The starting design is a nanobody modelled against large ribosomal subunit protein uL22, with its CDR3 running alongside a loop near the target's C-terminus.

Target: MQAKAILRHTPTSPRKMRLVAGLVRGKRVDQAKAILHNSTKSASRNVMVTLKSAVANWSQLNPDERLNDNELFVKAIFVDEGPSLKRLLPAPMGRAYRIRKRSNHLTIVVDKVENKVTK

Starting design: EVQLVESGGGVVQPGGSLRLSCAASGFTVSKYDMYWYRQAAGIERELIASIYRDGSTQYVDSVKGRFTISRDNSENTMYLQMNSLRAEDTGLYYCAADRYDPSRNKLYDYWGQGTLVTVSS

Computed backbone of the complex, before any changes:
């Protein structure tokens, strides 16, 4: 049974987040952690926190199974840009202008690795 | 069908060197992400080195600078060169490969049977 975690309202740009997401998509959790640990990109911390949450959620949903990080993989990872909230601010020339607040969300789904029989 | 066969393990003194081989059949080593894991007695199997399809490599801190992962596409074989071996490097060394299938959204893995490395004086 797969598990999901969402990191909401991250200030990191969706482009930077998607770059790091691509590095770990489809990787075992232990490999993903190693990639993120060795990465110098700032978005890697957000991905690592969310990955650890997804693994913890998997354990909570499947309390009778104990799986190691090499037995789970990143089944899905994606960044959604949620609705932007526009705030009208007074401008010096009497016109309002808009500012845009970020509401990016990072979603990670983990699931069991399937062992293939070699026959 | 996919098979992975490790070789090159043995007994070596501290400070010595070994080269492990992982011969693959049923797939091309350059098209898969491949890994070395080791398992000491009473401990869970741990990832130690990775070589990815794009050729990039990754190591855990405990082996950086001492171990080198590589592959030889003409021999369809992955290698682990282990230098400056220490007693804590003793264990069963496994090669592994996996393939992520995005159309089925599943990860399939393959493991060798392991080769024993013993570092003792």
């Amino acid at each position: 049974m797969q598990a999901k975690a969402i990191l909401r309202h991250t200030p990191t740009s969706p482009r930077k987040m998607r770059l790091v997401a691509g590095l770990v998509r489809g990787k075992r959790v232990d490999q993903a952690k190693a990639i993120l640990h060795n990465s110098t990109k700032s978005a890697s911390r957000n991905v690592m926190v969310t990955l650890k949450s997804a693994v913890a959620n998997w354990s909570q949903l499947n309390p009778d199974e104990r799986l190691n990080d090499n037995e789970l993989f990143v089944k899905a990872i994606f960044v959604d840009e949620g609705p932007s909230l526009k705030r009208l601010l007074p401008a010096p020339m009497g016109r309002a202008y808009r500012i845009r607040k970020r509401s990016n969300h990072l979603t990670i789904v983990v699931d069991k690795v399937e062992n293939k029989v070699t026959k | 069908e996919v098979q992975l066969v490790e070789s090159g393990g043995g007994v070596v003194q501290p400070g010595g060197s070994l080269r492990l081989s992982c011969a693959a059949s049923g797939f091309t080593v350059s098209k898969y992400d491949m890994y070395w894991y080791r398992q000491a007695a009473g401990i869970e199997r741990e990832l130690i080195a990775s070589i990815y399809r794009d050729g990039s490599t990754q190591y855990v801190d405990s082996v950086k600078g001492r171990f080198t992962i590589s592959r030889d596409n003409s021999e369809n074989t992955m290698y682990l060169q282990m230098n400056s071996l220490r007693a804590e490097d003793t264990g069963l060394y496994y090669c592994a490969a996996d393939r992520y299938d995005p159309s089925r959204n599943k990860l399939y893995d393959y493991w060798g049977q392991g080769t024993l490395v013993t570092v003792s004086s």

Numbering is sequential along each chain, not an antibody scheme, and residues belong to the binder unless marked as the target's. D33, D98 and D109 form salt bridges with target K27 or R28, while Y35, Y52 and Q58 meet the target's helix around Q31 and I35. All structures and outcomes here are computed, with nothing measured in an assay. Each step edits the best design so far, called the parent.

Step 1. N105 rests on target K75, and L107 on target F73 and V113. What's the verdict on N105Q with L107Y?

Prediction: Unfavorable, with much weaker binding. No reliable pose emerges, so neither edit can be singled out.

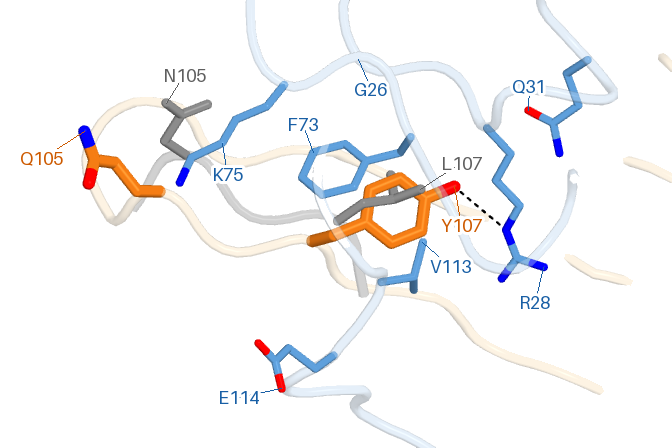
N105Q and L107Y near target F73, K75 and V113, with old side chains gray, new ones orange and target residues blue. Throughout, dashed lines are the polar contacts of just the one model drawn; the description keeps to bonds found in a majority of the models.

Step 2. D98 pairs with target R28, and N105 touches target K75. Could you say whether D98Y with N105D is favorable?

Prediction: No, strongly unfavorable. The binder's placement is uncertain, but removing the charge that faces the arginine is a plausible cause.

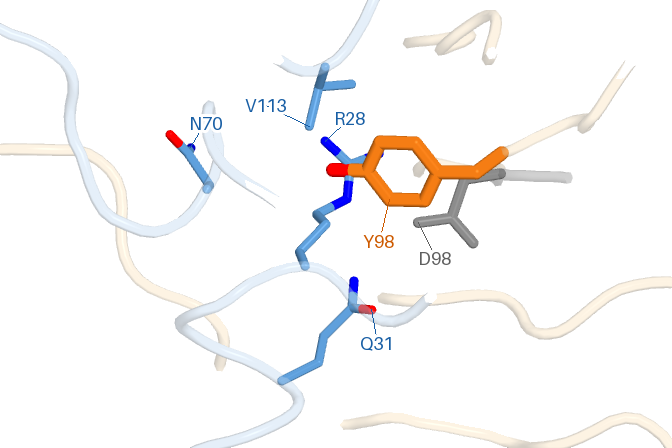
D98Y, overlaid on the parent's pose, near target R28 and Q31.

Step 3. D98 and D109 both form salt bridges with target R28. Is D98S with D109R a gain or a loss?

Prediction: Seemingly a large loss, with no dependable pose. Removing both acids and adding a positive charge probably turns attraction into repulsion.

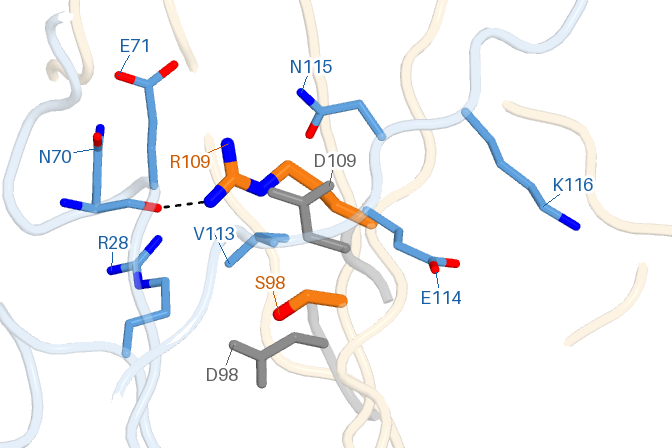
D98S and D109R near target R28, V113 and E114.

Step 4. D98 pairs with target R28, while Y110 lies against target K116. How does binding fare with D98H and Y110T?

Prediction: Much weaker, and the complex is left undefined. Histidine cannot supply aspartate's negative charge, though losing the tyrosine may also matter.

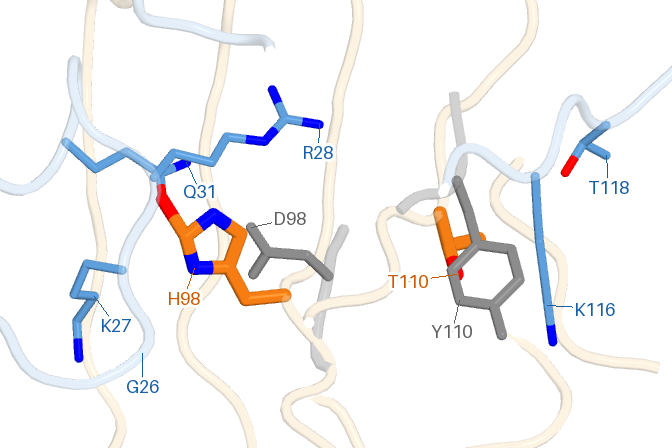
D98H and Y110T near target R28 and K116.

Step 5. Y35 hydrogen-bonds to target Q31, and D109 pairs with target R28. Is Y35Q with D109N a favorable change?

Prediction: Yes, favorable, and this becomes the parent. Q35 hydrogen-bonds to target R28, as does Y37, which gives up its bond to target Q31. N109 loses the salt bridge but keeps its backbone bonds to target E114 and K116. The new hydrogen bonds may outweigh the lost charge.

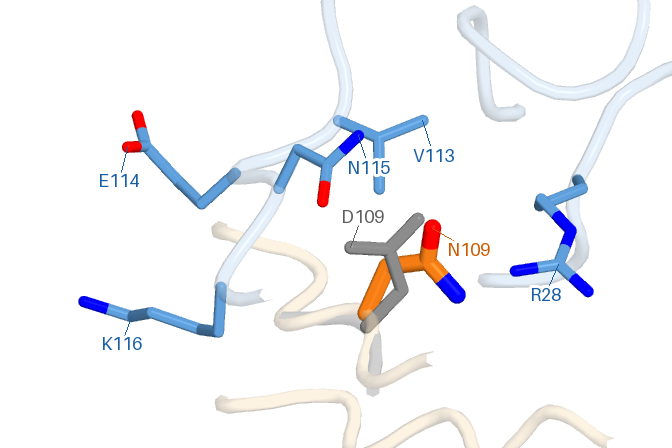
D109N beside target R28, E114 and K116.

Step 6. Q35 now bonds to target R28, and K106 forms a salt bridge with target E114. Would you call Q35R with K106M a gain or a loss?

Prediction: Apparently a heavy loss. Without a trustworthy pose, both the added positive charge and the removed salt bridge are suspects.

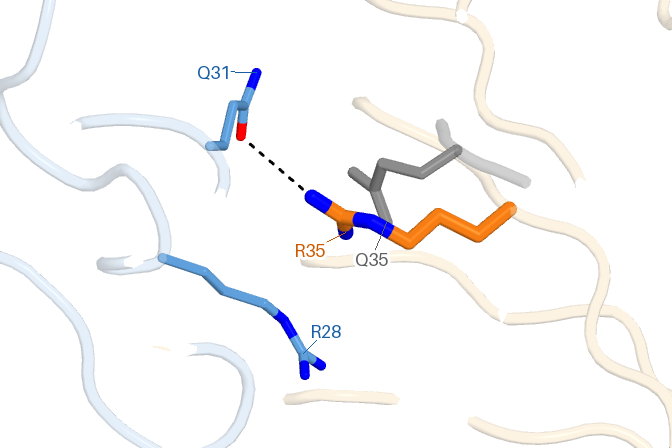
Q35R near target R28 and Q31.

Step 7. N105 touches target K75, and N109 lies against target V113. What's the verdict on N105D with N109D?

Prediction: Indifferent, with no real change, so the parent stays. The binder sits differently, however: D105 grazes target A34 and N38, while D109 pairs with target K33, touches target K52 and approaches the like-charged target D69. The tie therefore says little about the original contacts.

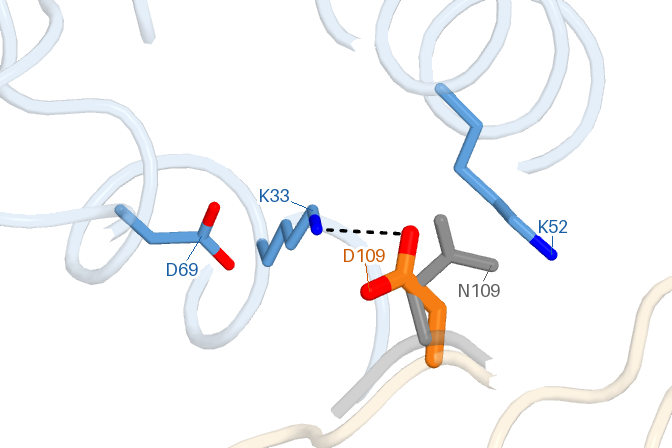
N109D, with the binders superimposed, near target K33, K52 and D69.

Step 8. Y52 leans on target K27, and N109 on target V113. Would Y52F with N109D favor binding?

Prediction: Yes, and both edits carry forward. F52 touches target K27 and I35. D109 regains its salt bridge with target R28 and bonds to target N115, although Y37 lets go of the arginine. Restored charge pairing, a more nonpolar ring beside isoleucine, or both could explain the gain.

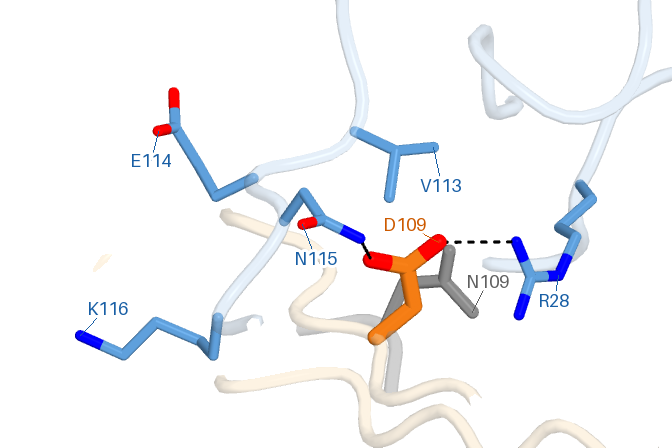
N109D beside target R28, V113 and N115.

Step 9. Q35 bonds to target R28 and touches target Q31. Is Q35R alone a gain or a loss, in your view?

Prediction: Seemingly a large loss. R35 presses against target R28, and D109 loses its bond to target N115. Repulsion between the two arginines is the likely reason.

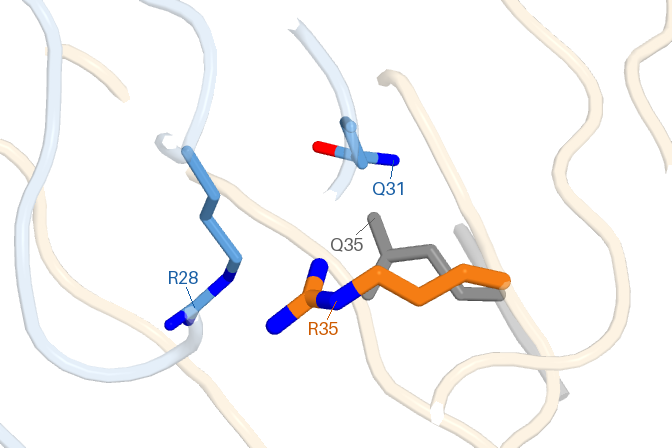
Q35R beside target R28 and Q31.

Step 10. Q58 touches target A34 and I35 and hydrogen-bonds to that alanine's backbone. What's the binding verdict on Q58V?

Prediction: Favorable, with stronger binding, giving a new parent. V58 keeps only the packing against target A34. A compact nonpolar side chain may suit this spot because it costs less to desolvate and hold still than glutamine.

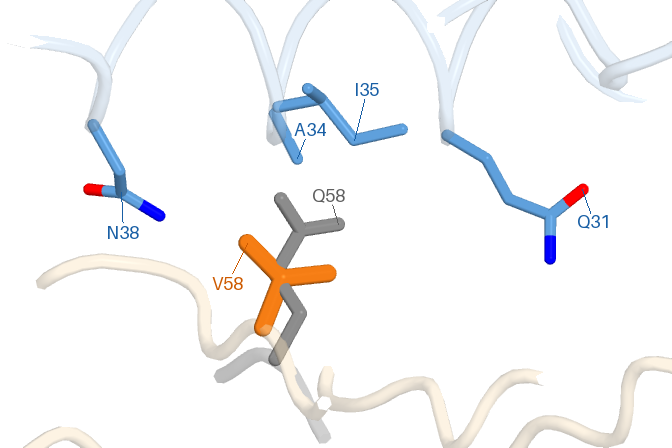
Q58V near target A34, I35 and N38.

Step 11. D98 pairs with target R28, and L107 nestles against target F73 and V113. Could D98L with L107W be favorable?

Prediction: No, strongly unfavorable. L98 touches target K27 and R28 without balancing their charge, and W107 trades target V113 for target G26. N105 also leaves target K75. The missing salt bridge and the extra bulk may both contribute.

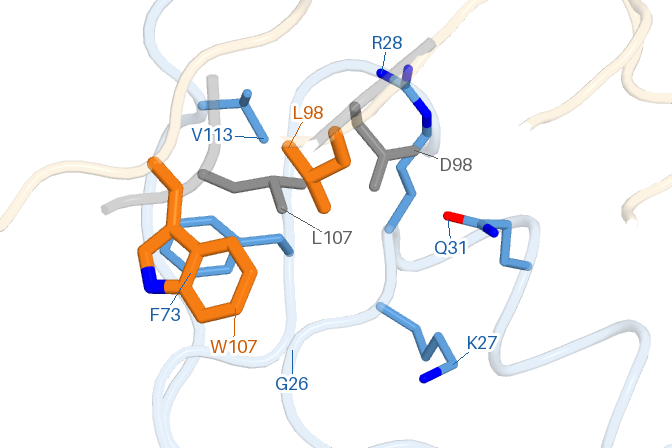
D98L and L107W near target G26, K27, R28 and F73.

Step 12. Y59 bonds through its backbone to target N38, as L107 does to target E114. Is Y59S with L107W a gain or a loss?

Prediction: A large loss, it seems. S59 keeps its bond, but the W107 backbone pairs with target N115 and V117 instead, and several neighboring contacts shift or vanish. Tryptophan may push the two loops out of register, though a cost from Y59S cannot be excluded.

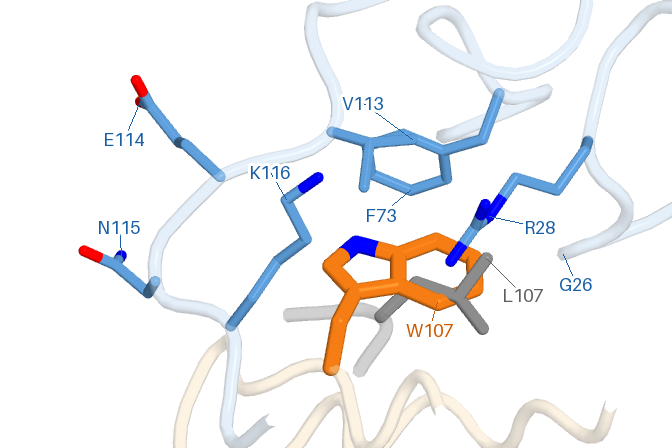
L107W, with the binders superimposed, near target F73, V113 and N115.

Step 13. Q35 bonds to target R28, and N105 rests on target K75. How does binding fare with Q35Y and N105D?

Prediction: Much weaker. Y35 bonds to target Q31 in place of the arginine, while D105 gains a salt bridge with target K75. Losing the glutamine's bond may hurt, but the contacts do not fully explain so large a drop.

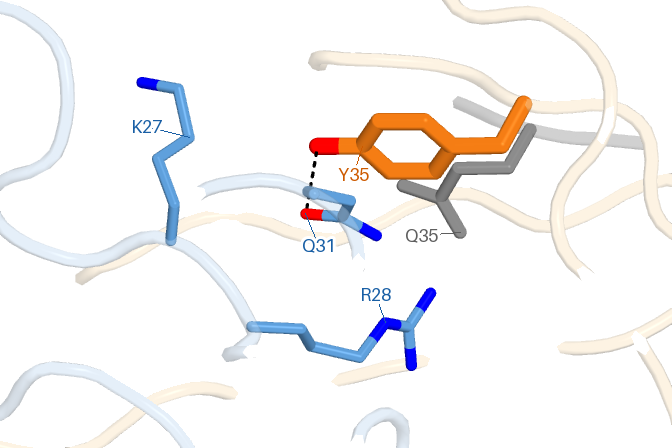
Q35Y near target K27, R28 and Q31.

Step 14. In the parent carrying V58, Q35 still bonds to target R28. Is Q35R favorable here?

Prediction: No, strongly unfavorable. R35 again sits against target R28, and added packing between D33 and target K27 apparently cannot offset the like charges.

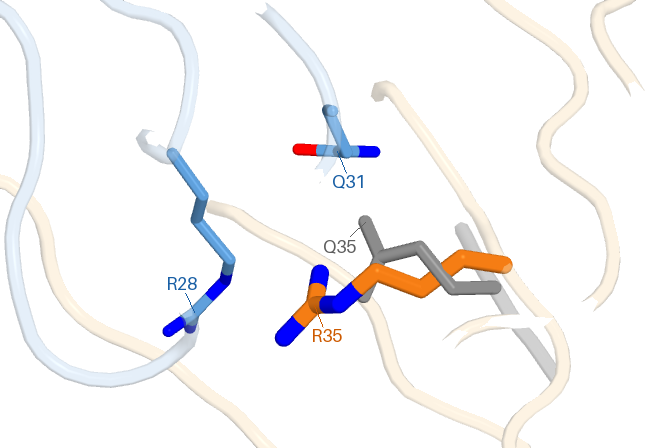
Q35R with target R28 and Q31.

Step 15. Y100 covers target G26 and F73, and L107 meets target F73 and V113. Would you expect a gain or a loss from Y100N with L107G?

Prediction: Seemingly a steep loss, with no credible placement of the binder. Shrinking both side chains probably strips away the nonpolar packing around target F73.

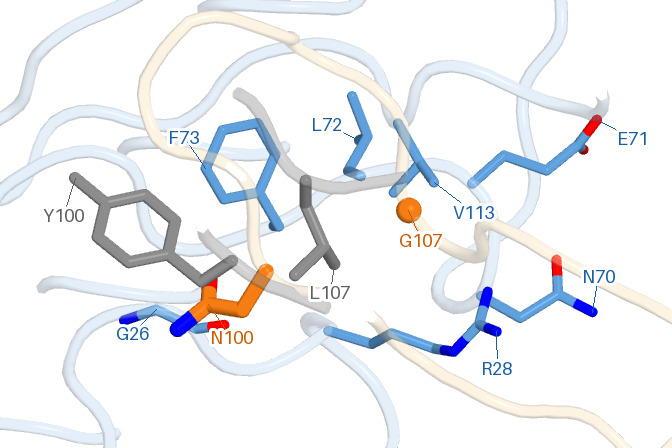
Y100N and L107G, overlaid on the parent's pose, near target G26, F73 and V113.

Step 16. L107 touches target F73 and V113 and shares a backbone bond with target E114. What's the verdict on L107Y alone?

Prediction: Unfavorable, with weaker binding. Y107 keeps the packing, but both it and D109 lose their backbone bonds to target E114. The larger ring probably disturbs the pairing of the loops.

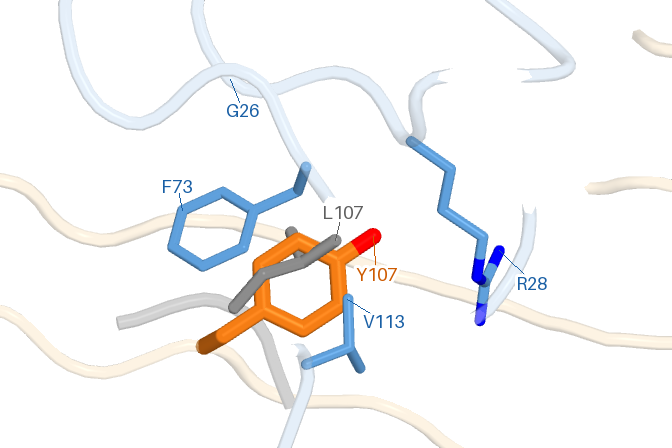
L107Y near target F73 and V113.

Step 17. R53 has no lasting contact with the target, and N105 touches target K75. Could you say whether R53E with N105D is favorable?

Prediction: Neutral, neither helpful nor harmful, and the parent stays. E53 likewise finds no regular partner. D105 forms a salt bridge with target K75, which perhaps only repays the cost of shedding water.

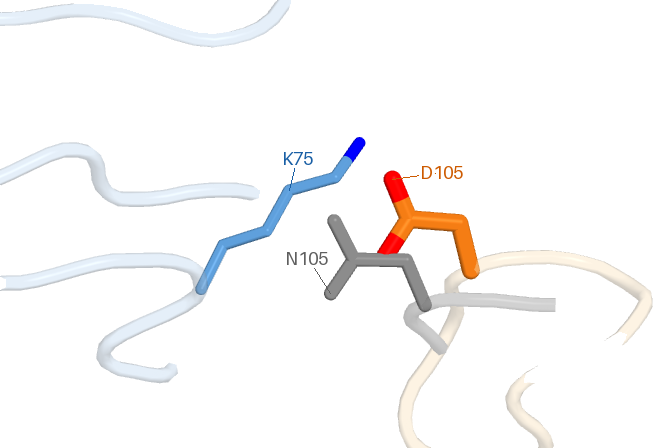
N105D beside target K75.

Step 18. Q35 bonds to target R28, and F52 lies against target K27, Q31 and I35. Is Q35Y with F52Y a gain or a loss?

Prediction: Seemingly a loss. Y52 adds a hydrogen bond to target Q31, while Y35 touches that residue but makes no bond to target R28. This fits a preference for glutamine at position 35, though the two edits are not separated.

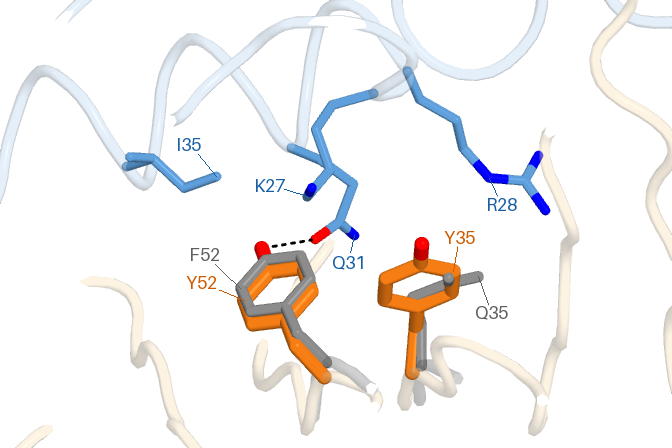
Q35Y and F52Y near target K27, R28, Q31 and I35.

The best design overall comes from step 10. It carries Y35Q, Y52F and Q58V, has D109 restored, and is predicted to bind far better than the start.

Final design: EVQLVESGGGVVQPGGSLRLSCAASGFTVSKYDMQWYRQAAGIERELIASIFRDGSTVYVDSVKGRFTISRDNSENTMYLQMNSLRAEDTGLYYCAADRYDPSRNKLYDYWGQGTLVTVSS

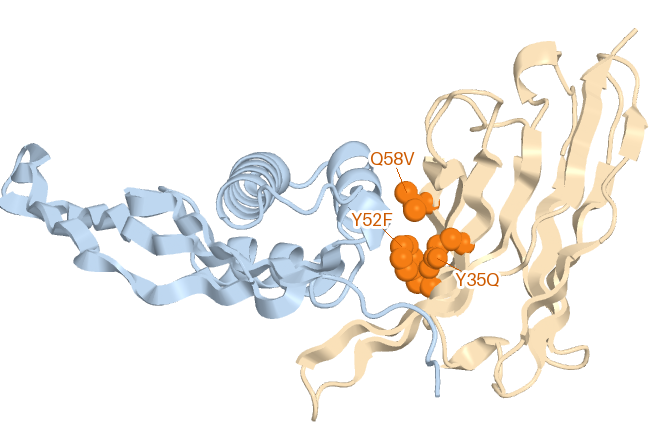
The final complex, with the target pale blue, the binder pale orange and the side chains from Y35Q, Y52F and Q58V as orange spheres.

The predictions favor a binder that surrounds target R28 with acidic and neutral polar partners: aspartate at 98 and 109, and glutamine at 35. Every replacement of D98 fares much worse, though always alongside another edit, whereas asparagine at 109 is tolerated together with Q35.

They also favor nonpolar packing, with valine at 58 against target A34 and, less certainly, phenylalanine at 52 beside target I35. Y100 and L107 cover target F73, and leucine appears well sized to preserve the backbone pairing with target E114. An acid at 105 shows no clear benefit. The predictions argue against arginine at 35, bulky aromatics at 107, and shrinking positions 100 and 107 together.